# Mutating a minibinder against carbon monoxide dehydrogenase subunit G

Our target is carbon monoxide dehydrogenase subunit G, from Alphaproteobacteria.

Target sequence: MKLTGKISVAAPRDRVFAAVRDAEFFASCVDGVSDMKEIDDRNYTAVLKTRVAYIRFSFDVEVQITRIEEPYLIEAQVTGTPAGIVGRLTSTALTELHEQDGETIIEYTIDSHLTGRLGSIGQPVLKSKAREMEKEFTKRLRAAFDLAPAEGGKA

Starting binder sequence: NLAALKDAITWYRLLRNAYEQLSAREEYLRRAGKEEDKEEIEKIKEAKRAFKKEMKSTMKEIRELLQ

Every structure and binding effect here is a model's prediction, and none has been measured in an experiment.

## The middle of the first helix

We begin with L14Y, on the binder's first helix, where leucine rests against the target's I85. This candidate ranks worse than the start, which remains our working design. The model cannot place it reliably on the target, so we have no new contacts to inspect. Perhaps the tyrosine ring needs more room than this spot offers.

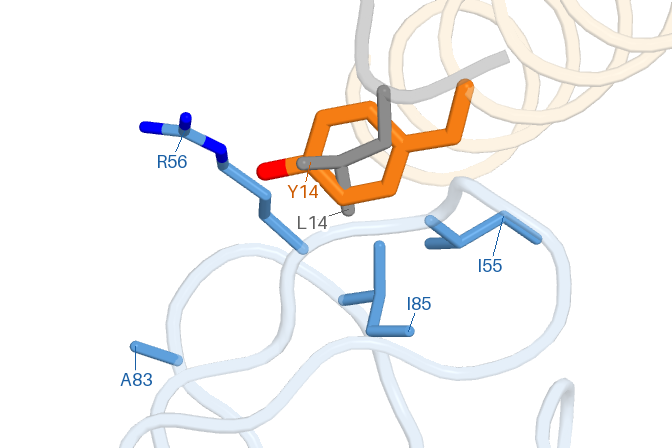
L14Y is shown with the old side chain in gray, the new one in orange, and target residues I55, R56, A83 and I85 in blue. Each close-up shows one of several predicted models, with close polar atoms joined by dashes; some don't hold up in repeat predictions, and the text doesn't count them.

Now take L14Q together with A18S. The leucine touches target I85, and the alanine, a turn further along, sits against target Y54 and I55. Predicted binding is essentially unchanged, so we keep neither mutation. The glutamine only brushes target I55, R56 and I85, while the serine retains alanine's contacts and hydrogen bonds to the backbone of target A53. Elsewhere, binder T10 leaves target G84 and I85, binder W11 and F51 reach target I121, and binder E54 meets target S120. The gains and losses may simply cancel.

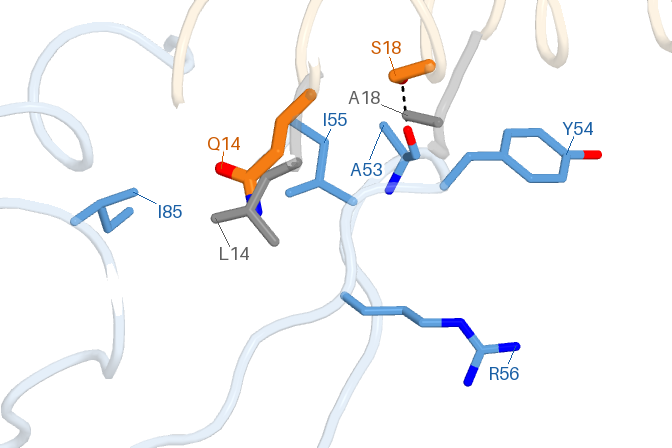
L14Q and A18S appear with target A53, Y54, I55, R56 and I85.

What about A18G alone? This removes the methyl group lying against target Y54 and I55. The candidate ranks about level with the working design, and the alanine stays. Glycine keeps just a faint touch on target Y54, which suggests that the methyl contributes little.

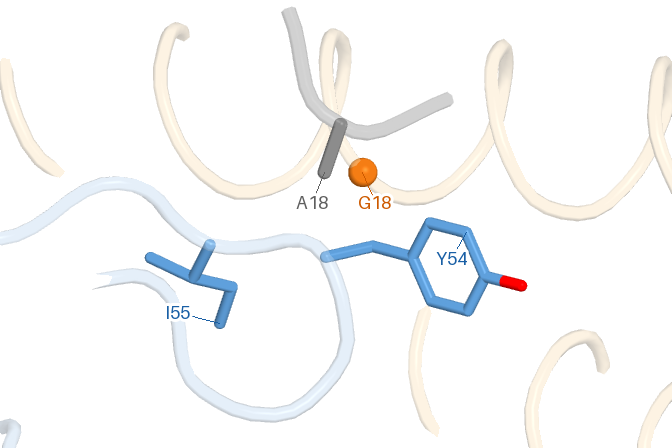
A18G is drawn beside target Y54 and I55.

Next we pair A18R with Q21G, replacing that same alanine and a glutamine that hydrogen bonds to target R51. Predicted binding is greatly reduced, and the model finds no convincing complex. Arginine may crowd target Y54 and I55, while glycine gives up the hydrogen bond and tends to loosen a helix. We cannot separate these effects, and both mutations are dropped.

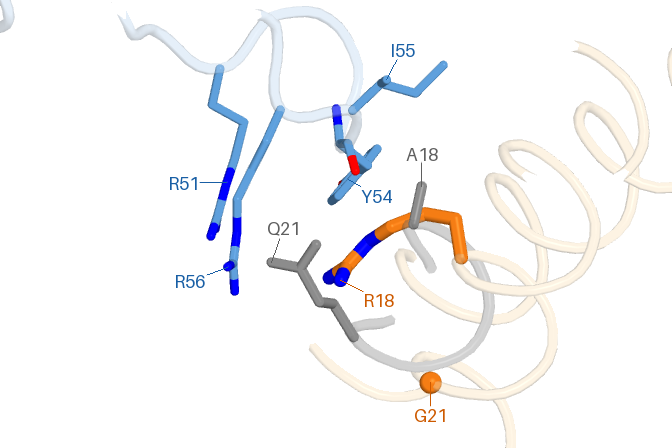
A18R and Q21G are shown with target R51, Y54, I55 and R56.

## Around the target's G84 loop and R117

Consider T10S with E54Q. The threonine, on the first helix, lies against G84 and I85 in a target loop, while the glutamate, on the second helix, has no stable partner on the target. The pair comes out ahead in the prediction and enters the working design. Serine stays against target G84 and now hydrogen bonds to its backbone, while the glutamine grazes target S120. That hydrogen bond is a plausible explanation, although removing a negative charge could matter too.

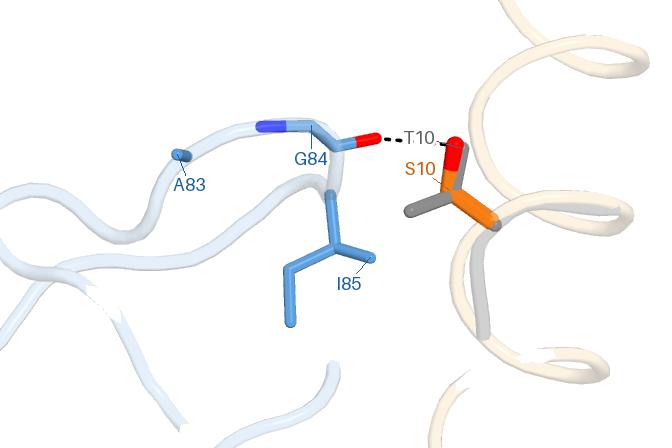
T10S appears alongside target A83, G84 and I85.

From there we try S10Q and W11E. The serine has its bond to target G84, and the tryptophan nestles among target I55, F57, I85 and R117. This candidate is expected to be a much weaker binder, and we set it aside. No dependable bound structure emerges. Putting a charged group among hydrophobic side chains is probably costly, though the longer side chain at binder position 10 may share the blame.

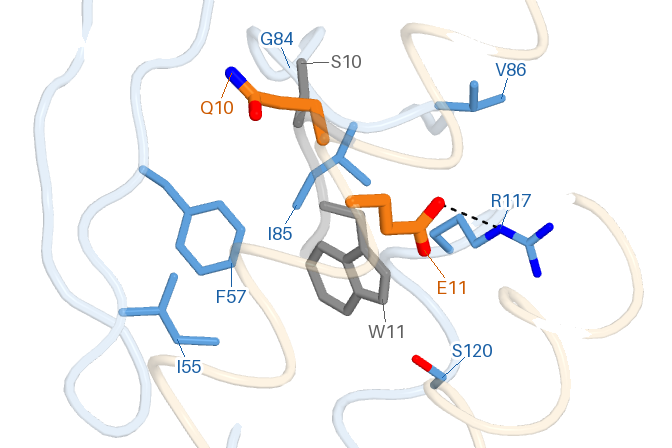
S10Q and W11E are drawn with target I55, F57, G84, I85, V86, R117 and S120.

On the second helix, E61A replaces a glutamate that forms a salt bridge with target R117. Predicted binding is reduced, so the glutamate stays. Alanine makes no lasting contact with the target. Because this is a single mutation, we can reasonably infer that the charge pairing is useful.

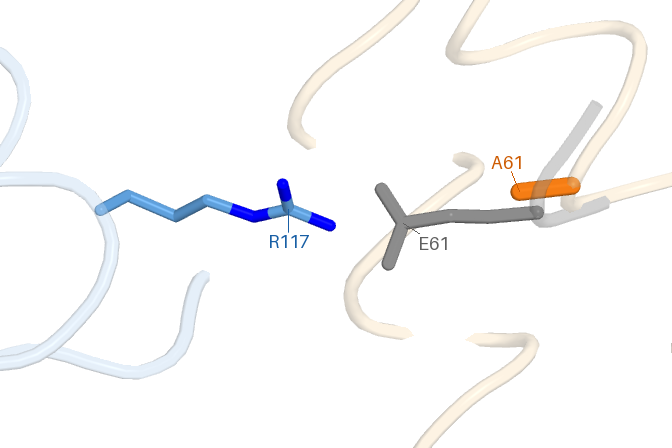
E61A is shown opposite target R117.

Back on the first helix, we combine W11F and Q21F. The tryptophan sits among target I55, F57, I85 and R117, and in the current working design the glutamine hydrogen bonds to target R51, R56 and the backbone of Y54. The candidate ranks far worse and is discarded, its position on the target unresolved. Phenylalanine covers less surface than tryptophan and cannot make glutamine's hydrogen bonds, so either mutation could be responsible.

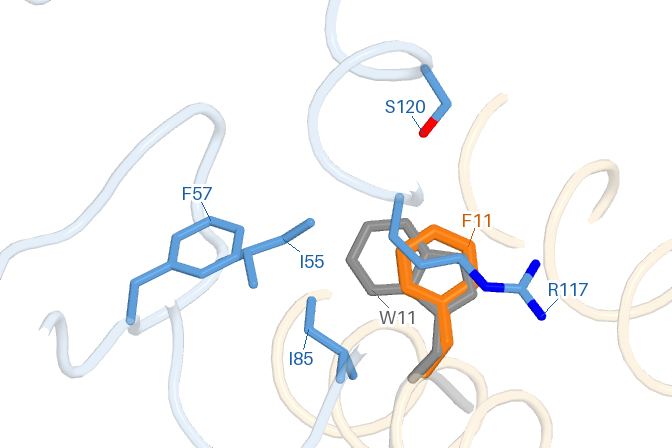
W11F appears among target I55, F57, I85, R117 and S120.

Suppose we use W11Y at that same site and add L22F, where leucine leans on target Y54. This pair falls far behind in the prediction, and the working design stands. Again there is no trustworthy arrangement to examine. Tyrosine may fail to fill the space of tryptophan's double ring, or phenylalanine may crowd target Y54. Notice that all three candidates lacking binder W11 fare badly, but each carries a second mutation.

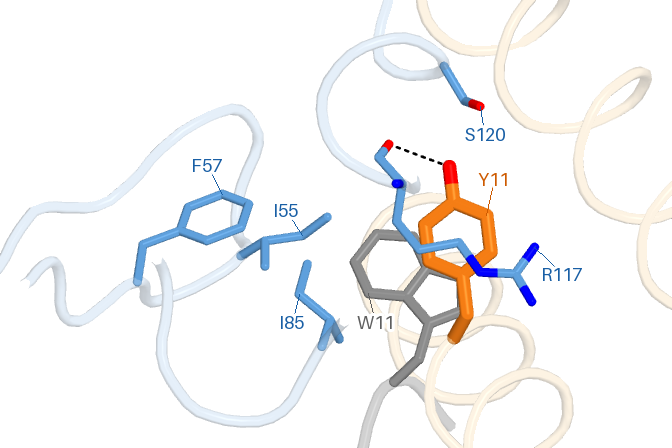
W11Y is drawn with target I55, F57, I85, R117 and S120.

One turn earlier in the helix comes D7V. The aspartate touches target V86, hydrogen bonds to its backbone and forms a salt bridge with target R117. We expect a weaker binder from this prediction, so we keep the aspartate. Valine merely skims target R117. Binder S10 also loses its bond to target G84, and binder W11 trades target I55 and F57 for I121, while binder Q54 settles against target S120. The aspartate's polar interactions appear to help hold the whole helix in position.

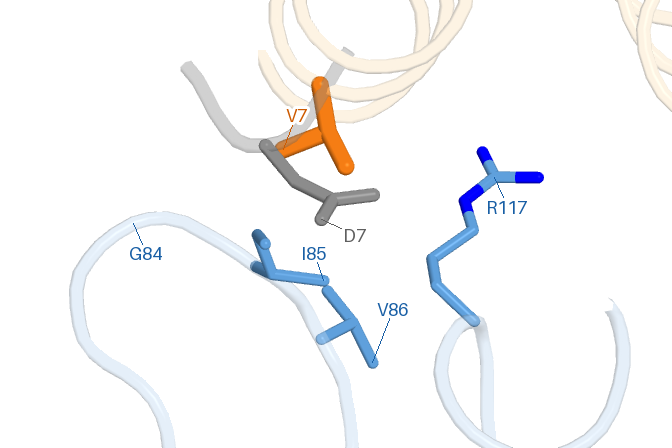
D7V is shown next to target G84, I85, V86 and R117.

## The target's Y54 and G84 loops

We turn to F51I on the second helix, where phenylalanine rests on target I55. Predicted binding is improved, and the mutation joins T10S and E54Q in the working design. Yet isoleucine makes only glancing contact with target A53 and Y54. Binder A47 now meets target Y54, while binder Q21 loses its bond to that residue's backbone. These contacts do not clearly explain the gain, though a smaller side chain might let the loop settle more comfortably.

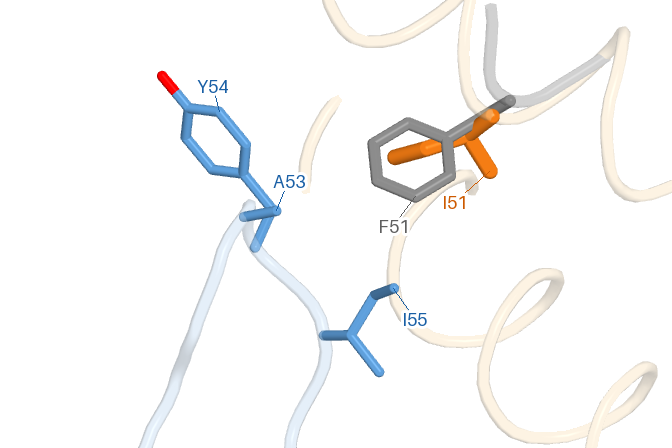
F51I appears with target A53, Y54 and I55.

Our next candidate carries D7Y and L14P, both on the first helix. The aspartate engages target V86 and R117, and the leucine touches target I85. Predicted binding drops sharply, and we take neither forward. The model offers no credible placement, so we reason from chemistry. Tyrosine cannot form the salt bridge, and proline, which lacks a backbone amide hydrogen, is likely to disrupt the middle of a helix.

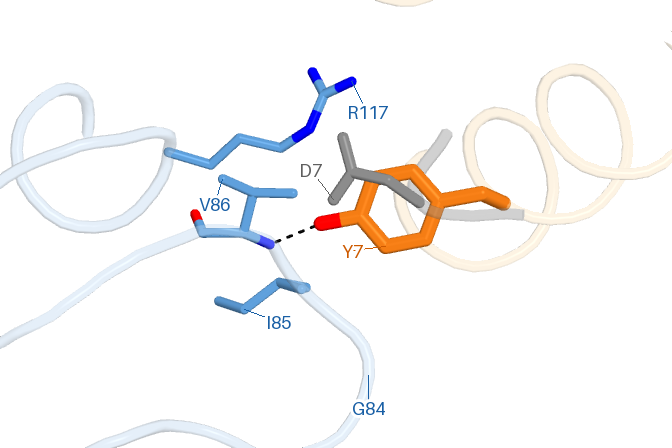
D7Y is drawn beside target G84, I85, V86 and R117.

Then we have A18K with Q21K. The alanine lies against target Y54 and I55, and the glutamine at this stage rests on target R56. This one ranks far below the working design, which stays as it is. How it would sit on the target is unclear. Lysine may be too long for binder position 18, and the added positive charges could be repelled by target R51 and R56.

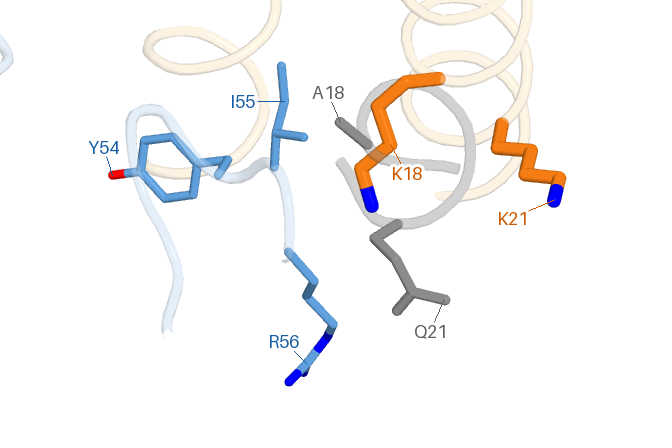
A18K and Q21K are shown with target Y54, I55 and R56.

Now we change both helices, with S10N and I51H. The serine hydrogen bonds to the backbone of target G84, and the isoleucine lightly touches target A53 and Y54. The candidate ranks better and becomes the working design. Asparagine keeps the bond to target G84 and also fits against that residue. Histidine hydrogen bonds to the backbone of target A53 and contacts target I55. Meanwhile, target Y54 gains contact with binder Q21 and loses it with binder A47. Loops often leave backbone groups free, so side chains that can both bond and pack may suit them, though we cannot credit either mutation alone.

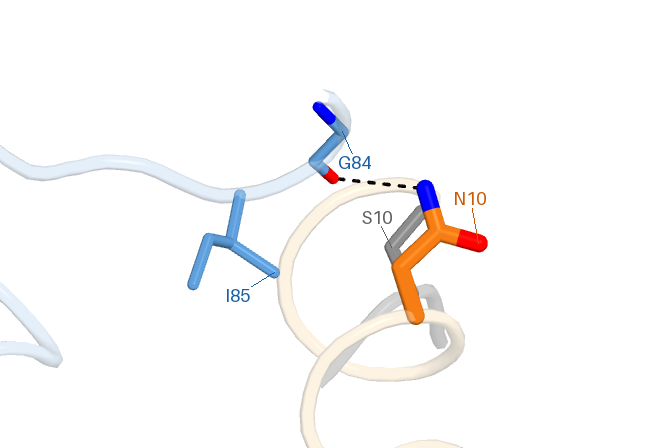
S10N appears next to target G84 and I85.

## The edges of the first helix's contact surface

Further along the first helix, we try Q21F with R25Y. The glutamine now hydrogen bonds to target R51 and lies against target Y54, which the arginine only just reaches. The pair comes out behind in the prediction and is left out. Phenylalanine keeps the contact with target Y54 but loses the hydrogen bond, and the new tyrosine is as marginal as the arginine it replaces. The missing bond is a likely cost, although the mutation at position 25 may contribute.

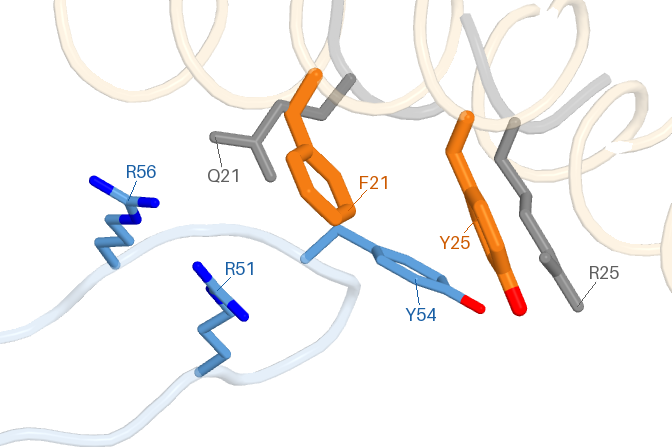
Q21F and R25Y are drawn with target R51, Y54 and R56.

Near the beginning of that helix, K6H replaces a lysine that grazes target G84. Predicted binding hardly moves, and we retain the lysine. Histidine makes the same slight contact, which suggests that this position is too peripheral for the swap to matter.

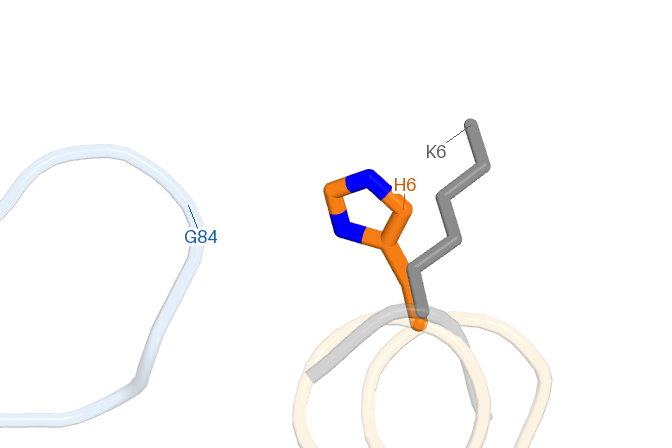
K6H is shown with target G84.

## The interface as a whole

The best design overall carries T10N, F51H and E54Q relative to the start, and it ranks far better in predicted binding. Its interface is modelled with confidence, and in that structure binder Q54 hydrogen bonds to target S120.

Final binder sequence: NLAALKDAINWYRLLRNAYEQLSAREEYLRRAGKEEDKEEIEKIKEAKRAHKKQMKSTMKEIRELLQ

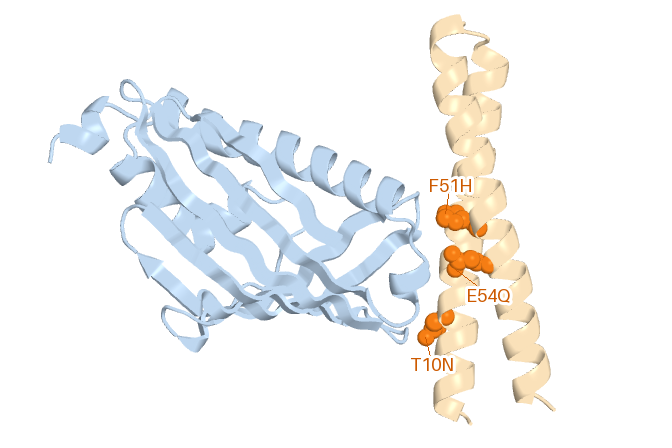
The whole final complex shows the target in pale blue and the binder in pale orange, with side chains that differ from the start as orange spheres.

So what does this target want from a binder? The predictions favor a hydrophobic center with polar interactions around it. Binder W11 supplies a broad aromatic surface against target I55, F57, I85 and R117, with L14 beside it on target I85 and L22 further along on target Y54. Acidic side chains at binder positions 7 and 61 pair with target R117, and replacing either one alone reduces predicted binding.

At the target's loops, the predictions favor modestly sized hydrogen bonding groups: asparagine or serine at binder position 10 for the backbone of target G84, histidine at 51 for the backbone of target A53, and glutamine at 21 for target R51. Isoleucine also outranks phenylalanine at binder position 51, so reduced bulk may be part of the benefit there. Binder position 18 accommodates alanine, serine or glycine, and glutamine at 54 offers a partner for target S120.

The predictions argue against tyrosine at binder position 14. With the caution that the evidence comes from paired mutations, they also disfavor replacing the binder's W11 or Q21, placing long positive side chains near the target's Y54 loop, and putting proline inside the first helix.